# Nanobody variants against a DUF306 domain-containing protein

The target is a DUF306 domain-containing protein from Steroidobacteraceae.

Target sequence: MVTLLAMAACNSNEPRSPTSKGSDEVTFELAGTRWALVQLGDKPVTISEGGREAYIALNSTDGSVVGHAGCNRLSTNYKQSGAQLSFGDLVTTRMYCPDIPTETALLDAMKATAGWRIAGSQLELLNSQQAPVARFEARNL

Starting nanobody, numbered sequentially rather than by an antibody scheme: QVQLVESGGGLVQVGGSLRLSCVVSGSIFRINFIGWYRQAPGKRREMVADIDQLGFTGYAGSVKGRFTISRDNAKKTSYLQMNNVKPEDTGVYYCRLFSKKEYWGQGTQVTVSS

Predicted structure:
């Protein structure tokens, strides 16, 4: 008897992980992760009272980037080739807030971005000299 | 051509609940994020909540844990569920979206009474 309801997608729920090399480490992908800003250059980022955590998230479906830069929502596109990464023209909303200096620094860091690396739960954006310009922490949702 | 129409505002008792809706009509490239702002008389317009195209949300500290934002991409609609409302939640609530530029709705009044 053929069952068209193969609902449990019996194959899709097959047991896996009979063995993991090393440990069961969580890995974070460049795309699809909420990357919360924690450092700009060599300075940790602090959030003003009542402020919002800045973040970026890359959408691999259409190459878009969305996020929050401190005061304003931001959007752009990205291009990635291996370890290379660049952002297109940054577009922001125009709201007042005390975090404009942090926002300006993040936008500048994104403009300077030429590469990336992920170590554990941290993403670093790198300039053309491979120096870190911004660091982010993954926030699982 | 793009229009944002808020609905669901009105009078609500302290501690009560209210659900706002924002329907986007017209031809639009992409809704990168959509959200809610509010303004009380004599105060600056402030962010309440927003949600991006990946579903990541942001909330003002004053509403976190009490308000929930969601979006239905098929209906081009955002919802703001307001629970345990307080007098300071009184104001005009505006829907805002961002695509290639920003768009604002006309606002809907929310009045919290004791």

All structures and binding changes here are computed predictions, not experimental measurements.

## CDR3, CDR1 and CDR2

Does Phe98Asn, in the binder's CDR3, cost any binding to the target?

Prediction: Yes, binding is expected to fall. Phe98 rests against target loop residues Val91, Thr92 and Thr93, whereas Asn98 only grazes target Ser75. Binder Asn32 also loses its hydrogen bond to that serine. A small amide probably cannot cover the surface that the ring does. The starting design remains the running best.

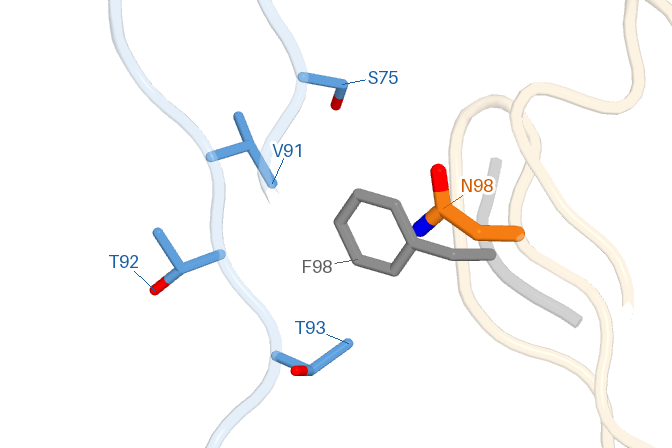
Phe98Asn beside target Ser75, Val91, Thr92 and Thr93, with the old side chain gray, the new one orange and target residues blue. The close-ups each come from a single predicted structure, whose polar contacts are dashed; the text follows the consensus of the predictions, so the two can differ.

Would you estimate that Arg30Lys + Phe56Leu improves, impairs or maintains binding?

Prediction: It likely impairs binding severely. In CDR1, Arg30 forms a salt bridge with target Asp62, while Phe56 in CDR2 lies against target Thr33, Arg34, Tyr55 and Ala57. The variant cannot be placed reliably on the target, so its contacts are unknown, and neither replacement can be blamed alone.

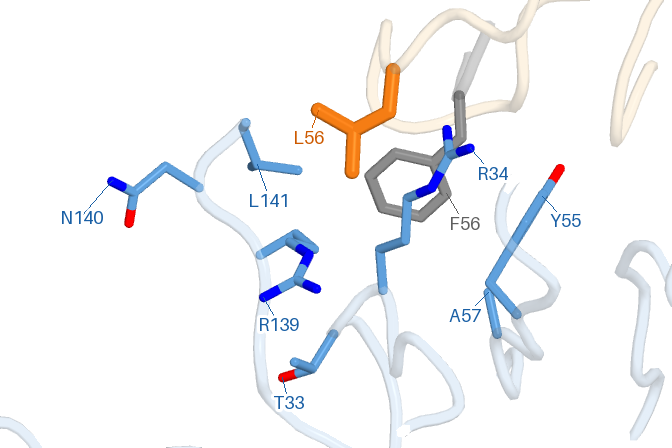
Phe56Leu with target Thr33, Arg34, Tyr55 and Ala57.

Does Asn32Asp, in CDR1, do anything to binding at all?

Prediction: Yes, it should strengthen it. Like asparagine, Asp32 touches target Val66 and hydrogen-bonds to target Ser75, and it now also packs against that serine. A carboxylate may accept the hydroxyl's hydrogen bond better than an amide of similar shape. This variant becomes the running best.

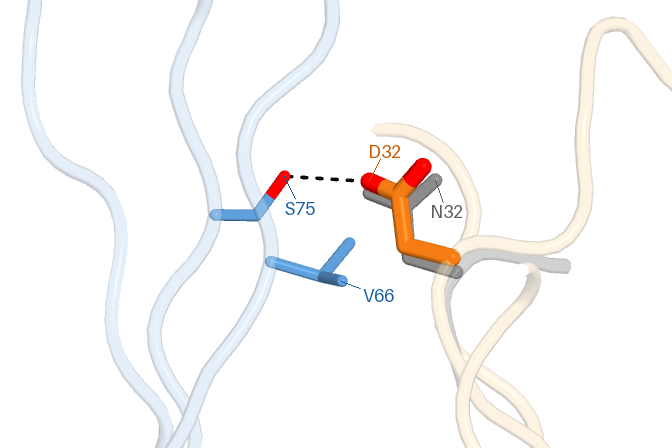
Asn32Asp with target Val66 and Ser75.

## CDR2 and the target's strands

Is the Asp52Phe variant a stronger binder than the running best?

Prediction: No, it is modelled as far weaker. Binder Asp52 hydrogen-bonds to Tyr55 and touches Val66, both on target strands. With phenylalanine, no dependable bound arrangement emerges. The ring cannot make that hydrogen bond and may be too bulky for the space.

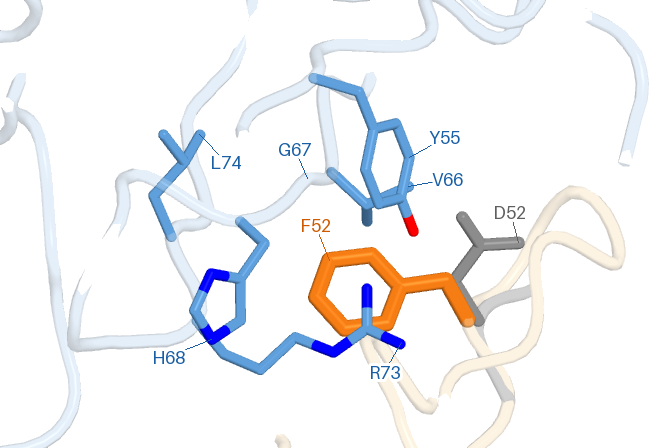
Asp52Phe laid onto the earlier design's pose, near target Tyr55, Val66, Gly67 and Arg73.

Could Asp52Arg + Leu54Tyr weaken the interaction with the target?

Prediction: Yes, it likely weakens it greatly. The replacements remove the binder's carboxylate beside target Tyr55 and enlarge the side chain that meets target Ala57 and Asn59. The resulting complex is too uncertain to describe. A long, positive side chain may be unwelcome near target Arg52 and Arg73, although the tyrosine could also contribute.

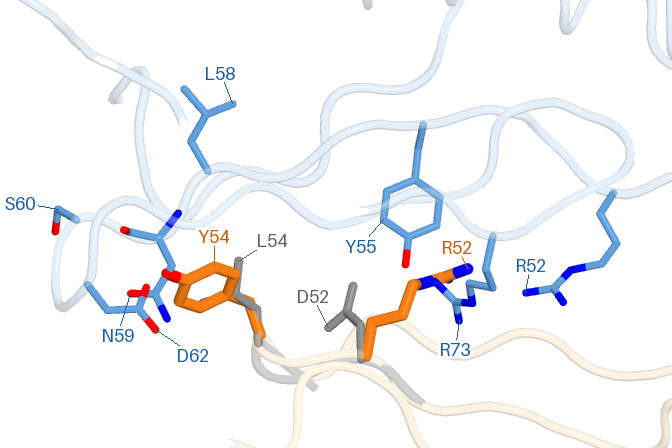
Asp52Arg + Leu54Tyr laid onto the earlier design's pose, near target Arg52, Tyr55, Asn59 and Arg73.

## The binder's aromatic contacts

Does Arg30Lys + Phe98Tyr cost anything in binding?

Prediction: Yes, a loss is expected. In the running best, Arg30 now touches target Ser64 and hydrogen-bonds to target Asn77. Lys30 trades these for packing and a salt bridge with target Asp62. Tyr98 keeps the phenylalanine's current partners, target Ser75 and Val91. The cost could come from losing arginine's broad hydrogen-bonding group or from accommodating the added hydroxyl.

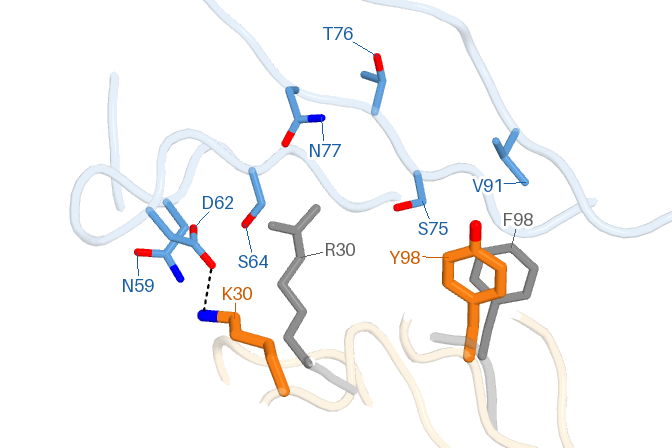
Arg30Lys + Phe98Tyr with target Asp62, Ser64, Ser75, Asn77 and Val91.

Is Phe56Leu + Phe98Leu likely to improve, impair or maintain binding?

Prediction: It likely impairs binding by a wide margin. Leu56 keeps target Arg34 and Tyr55 and reaches Leu141, but loses Thr33 and Ala57. Leu98 adds target Leu74 and Thr92 to Ser75 and Val91, and binder Asp52 gains a salt bridge with target Arg73. These contacts do not explain so large a drop, though flat rings may fit these surfaces better than branched side chains.

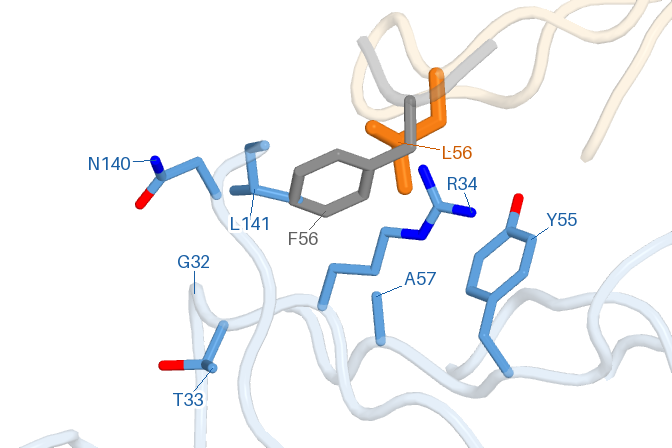
Phe56Leu with target Thr33, Arg34, Tyr55, Ala57 and Leu141.

Does Phe33Trp + Gly58Tyr have any effect on binding?

Prediction: Yes, it is expected to strengthen it. In CDR1, Phe33 touches target Arg73 and Thr93, while Trp33 covers target Gly67, Arg73 and Leu74. In CDR2, Tyr58 lies against target Arg52, which glycine hardly reaches, and an aromatic face generally suits arginine's flat, charged end.

Elsewhere, binder Arg30 gains a hydrogen bond to target Ser75 as binder Asp32 loses its packing there. Target Arg73 gains a hydrogen bond with binder Tyr37 and packing with binder Asp50. Both replacements enter the running best, their separate contributions unknown.

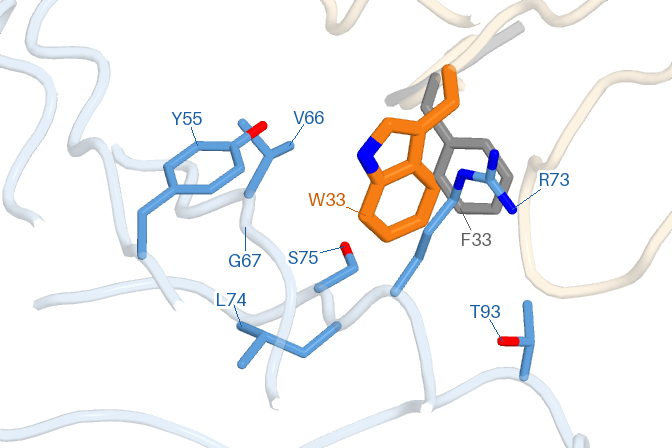
Phe33Trp with target Gly67, Arg73, Leu74 and Thr93.

## The binder's charged side chains

Is the Asp52Tyr variant a stronger binder than the running best?

Prediction: No, it is computed to be much weaker. Asp52 still bonds to target Tyr55 and touches target Val66, but the tyrosine variant has no trustworthy placement. Tyrosine can hydrogen-bond too, which suggests that this site needs aspartate's compactness, its charge or both.

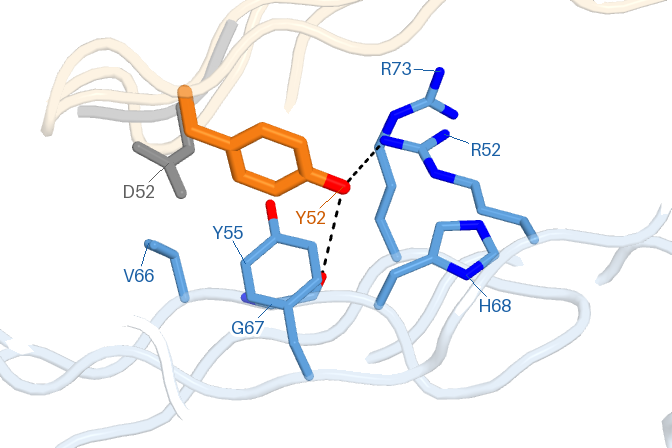
Asp52Tyr with target Tyr55, Val66, Gly67 and Arg73.

Could Asp52Tyr + Arg96His weaken the interaction?

Prediction: Yes, it likely weakens it sharply. Binder Arg96, in CDR3, sits close to target Arg73, and a mostly neutral histidine might ease their repulsion. Yet with the aspartate beside target Tyr55 gone, the binding geometry is again unresolved. Asp52Tyr alone already produces a large predicted loss, so little can be learned about His96.

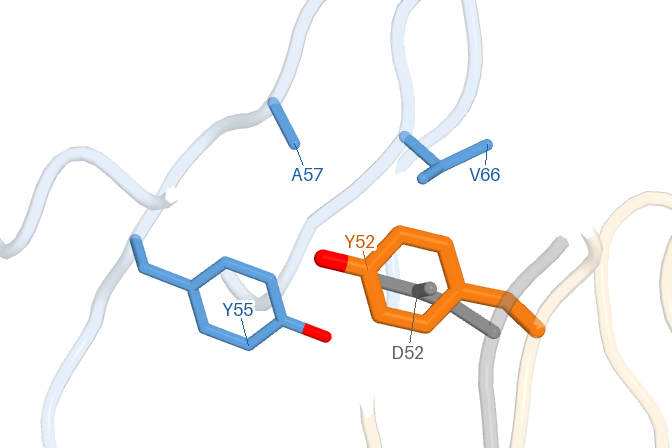
Asp52Tyr with target Tyr55, Ala57 and Val66.

Does Arg30Leu come at a cost in binding?

Prediction: Yes, modelled binding declines. Arg30 touches target Ser64 and hydrogen-bonds to target Ser75 and Asn77, while Leu30 makes no lasting contact. This polar patch appears to suit a long hydrogen-bond donor better than a shorter hydrocarbon.

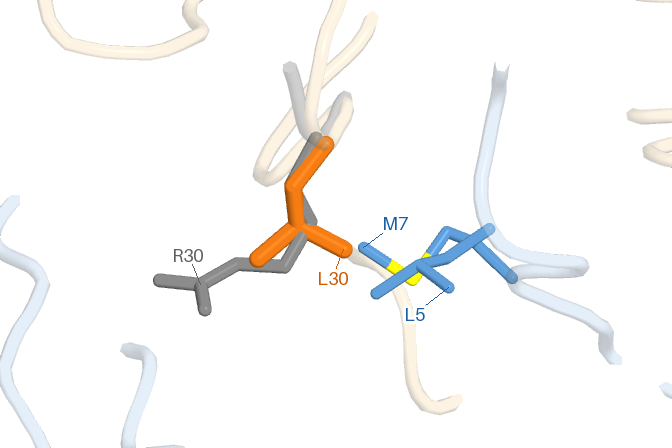
Arg30Leu, with the old binder laid onto the new pose and target Leu5 and Met7 drawn.

## Around target Arg73 and the Val91 to Met95 loop

Would you expect Trp33Leu + Arg96Phe to improve, impair or maintain binding?

Prediction: It likely improves binding. Leu33 keeps target Arg73 but gives up Gly67 and Leu74. Phe96 removes the positive charge near that arginine and settles against target Met95. Binder Phe98 gains target Arg73, Leu74 and Ser75, although binder Tyr37 and Asp50 lose their recently gained contacts with the arginine. Relief of repulsion and better CDR3 packing plausibly outweigh the losses, but neither replacement is tested alone here. Both join the running best.

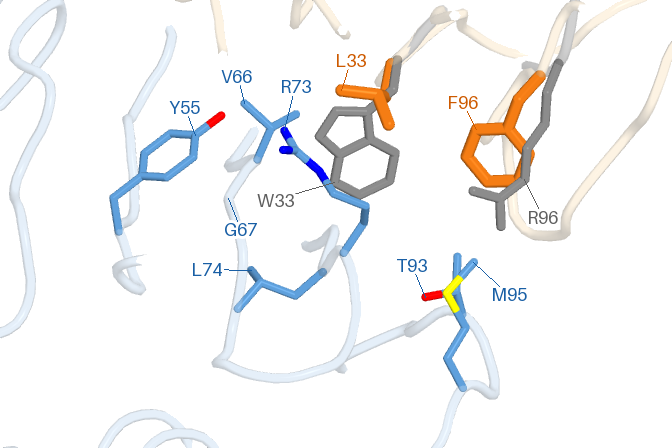
Trp33Leu + Arg96Phe with target Gly67, Arg73, Leu74 and Met95.

Does Phe98Asn do anything to binding in this running best?

Prediction: Yes, it should weaken it drastically. Phe98 now spans Arg73, Leu74 and Ser75 on a target strand and Val91, Thr92 and Thr93 on the neighboring loop. With asparagine, no convincing complex forms. The predicted penalty is larger than in the starting design, perhaps because more of the interface now depends on the ring.

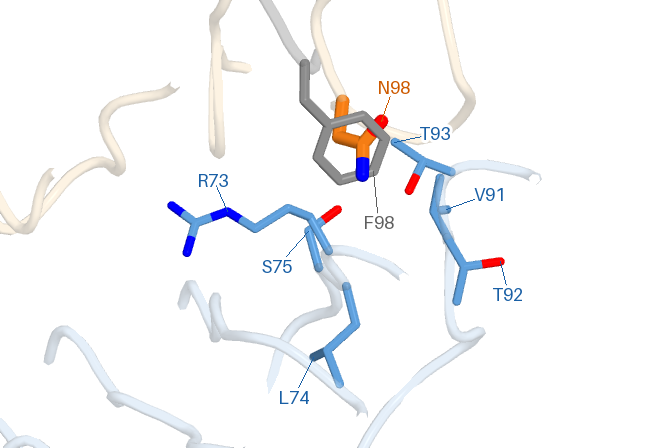
Phe98Asn with target Arg73, Leu74, Ser75, Val91, Thr92 and Thr93.

Is the Tyr58Asp + Phe96Arg variant a stronger binder than the running best?

Prediction: No, it is expected to be far weaker. Asp58 exchanges tyrosine's packing against target Arg52 for salt bridges with target Arg34, Arg52 and Arg73. Arg96 loses target Met95 and only brushes Thr93. Binder Met47 gains contact with target Arg52, but binder Glu102 loses its contact with target Thr93 and its hydrogen bond to the backbone of target Arg94. Salt bridges must repay the cost of stripping water from charged groups, and these apparently cannot offset what is lost.

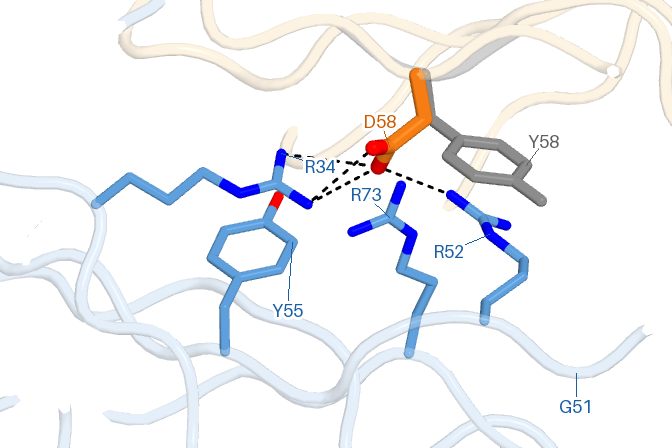
Tyr58Asp with target Arg34, Arg52 and Arg73.

Could Leu33Phe weaken the interaction with the target?

Prediction: Unlikely; it should strengthen it. Leu33 touches only target Arg73, whereas Phe33 also reaches target Tyr55, Val66 and Gly67. Binder Tyr37 regains its hydrogen bond to target Arg73, and binder Phe96 shifts from target Met95 to that arginine. The ring seems to fit across these strands better than leucine. This variant becomes the running best.

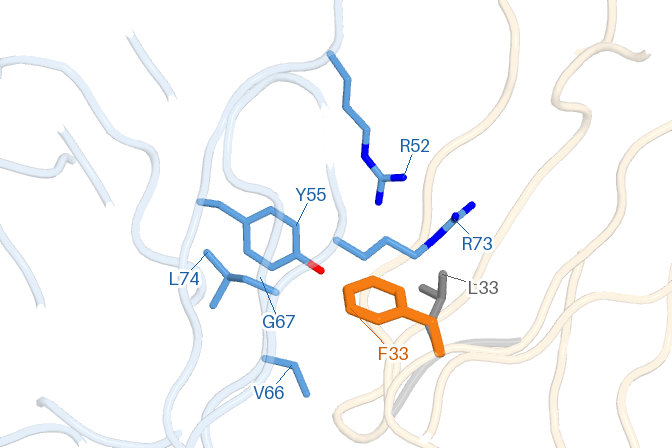
Leu33Phe with target Tyr55, Val66, Gly67 and Arg73.

## Around target Val66 and Tyr55

Does Gln53Ile, in CDR2, cost any binding?

Prediction: No, binding should hold about level. Gln53 hydrogen-bonds to target Ser64 and touches target Val66, while Ile53 keeps only the valine contact. The hydrogen bond may be worth little, or hydrophobic packing may compensate. The running best keeps Gln53.

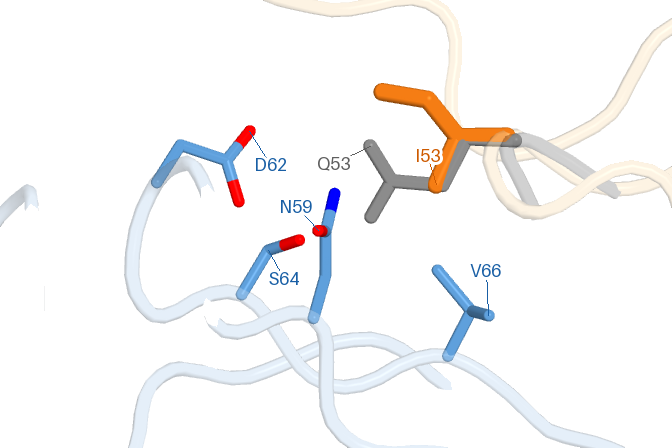
Gln53Ile with target Asn59, Asp62, Ser64 and Val66.

Would you estimate that Phe56Lys + Tyr58Asp improves, impairs or maintains binding?

Prediction: It likely impairs binding heavily. Phe56 covers target Pro15, Thr33, Arg34 and Ala57, of which Lys56 retains only Arg34. Asp58 replaces packing against target Arg52 with salt bridges to target Arg34 and Arg52. Binder Asp52 swaps its hydrogen bond to target Tyr55 for a salt bridge with target Arg34, and binder Gln53 picks up target Asn59 and the backbone of Ala57. Again, new polar contacts seem poor compensation for lost rings.

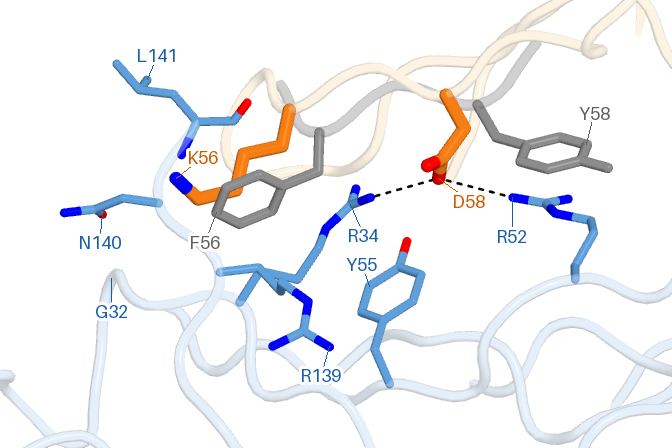
Phe56Lys + Tyr58Asp with target Arg34, Arg52 and Tyr55.

Does Phe33Ser do anything to binding at all?

Prediction: Not really; it is modelled as roughly neutral. Ser33 loses target Tyr55, Val66 and Gly67, but touches and hydrogen-bonds to target Arg73, while binder Tyr37 loses its own bond there. Binder Phe96 gains target Thr93 and Met95, and binder Arg30 trades target Ser64 and Ser75 for a salt bridge with target Asp62. These adjustments may make up for the missing ring, so size alone does not explain this position. The running best keeps Phe33.

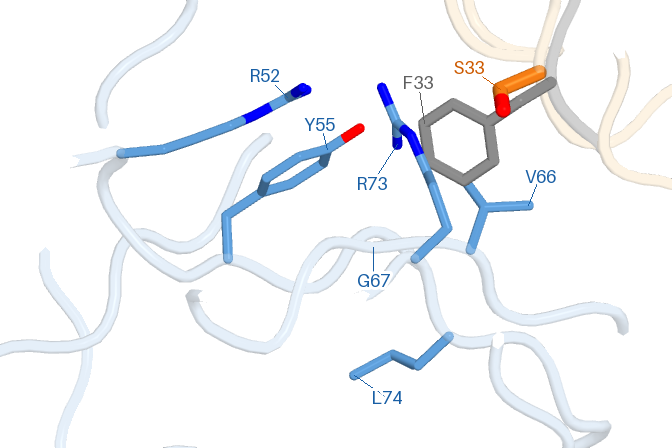
Phe33Ser with target Tyr55, Val66, Gly67 and Arg73.

## The whole interface

The best design overall carries Asn32Asp + Gly58Tyr + Arg96Phe, with position 33 back at its original phenylalanine. It is predicted to bind far better than the starting nanobody, with a confidently modelled interface.

Final sequence: QVQLVESGGGLVQVGGSLRLSCVVSGSIFRIDFIGWYRQAPGKRREMVADIDQLGFTYYAGSVKGRFTISRDNAKKTSYLQMNNVKPEDTGVYYCFLFSKKEYWGQGTQVTVSS

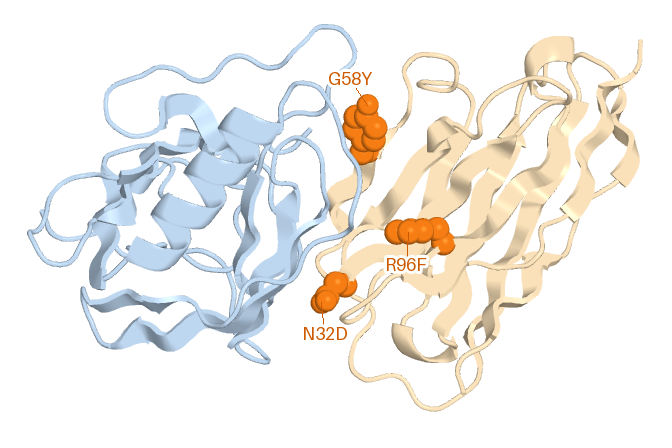
The final complex, with the target pale blue, the binder pale orange and side chains that differ from the start as orange spheres.

The predictions favor aromatic side chains over this target's strands, loops and arginines. Binder Phe98 has the clearest support, bridging the target's Arg73 strand and Val91 loop. Binder Phe56, Tyr58 and Phe96 meet target Arg34, Arg52 and Arg73, respectively, although their evidence comes only from paired replacements.

Among the binder's polar positions, the predictions favor a compact Asp52 beside target Tyr55, Asp32 beside target Ser75, and a long Arg30 reaching target Ser75 and Asn77. Binder Asp50 pairs with target Arg52 and Arg73, and binder Tyr37 bonds to the latter, but neither is varied. There is some freedom at binder position 53, which accepts glutamine or isoleucine, and at 33, where serine about matches phenylalanine and leucine falls short.

The predictions argue against bulky residues at binder position 52, leucine at 30, asparagine at 98, and exchanging pairs of rings among 56, 58 and 96 for charged side chains, even when new salt bridges form.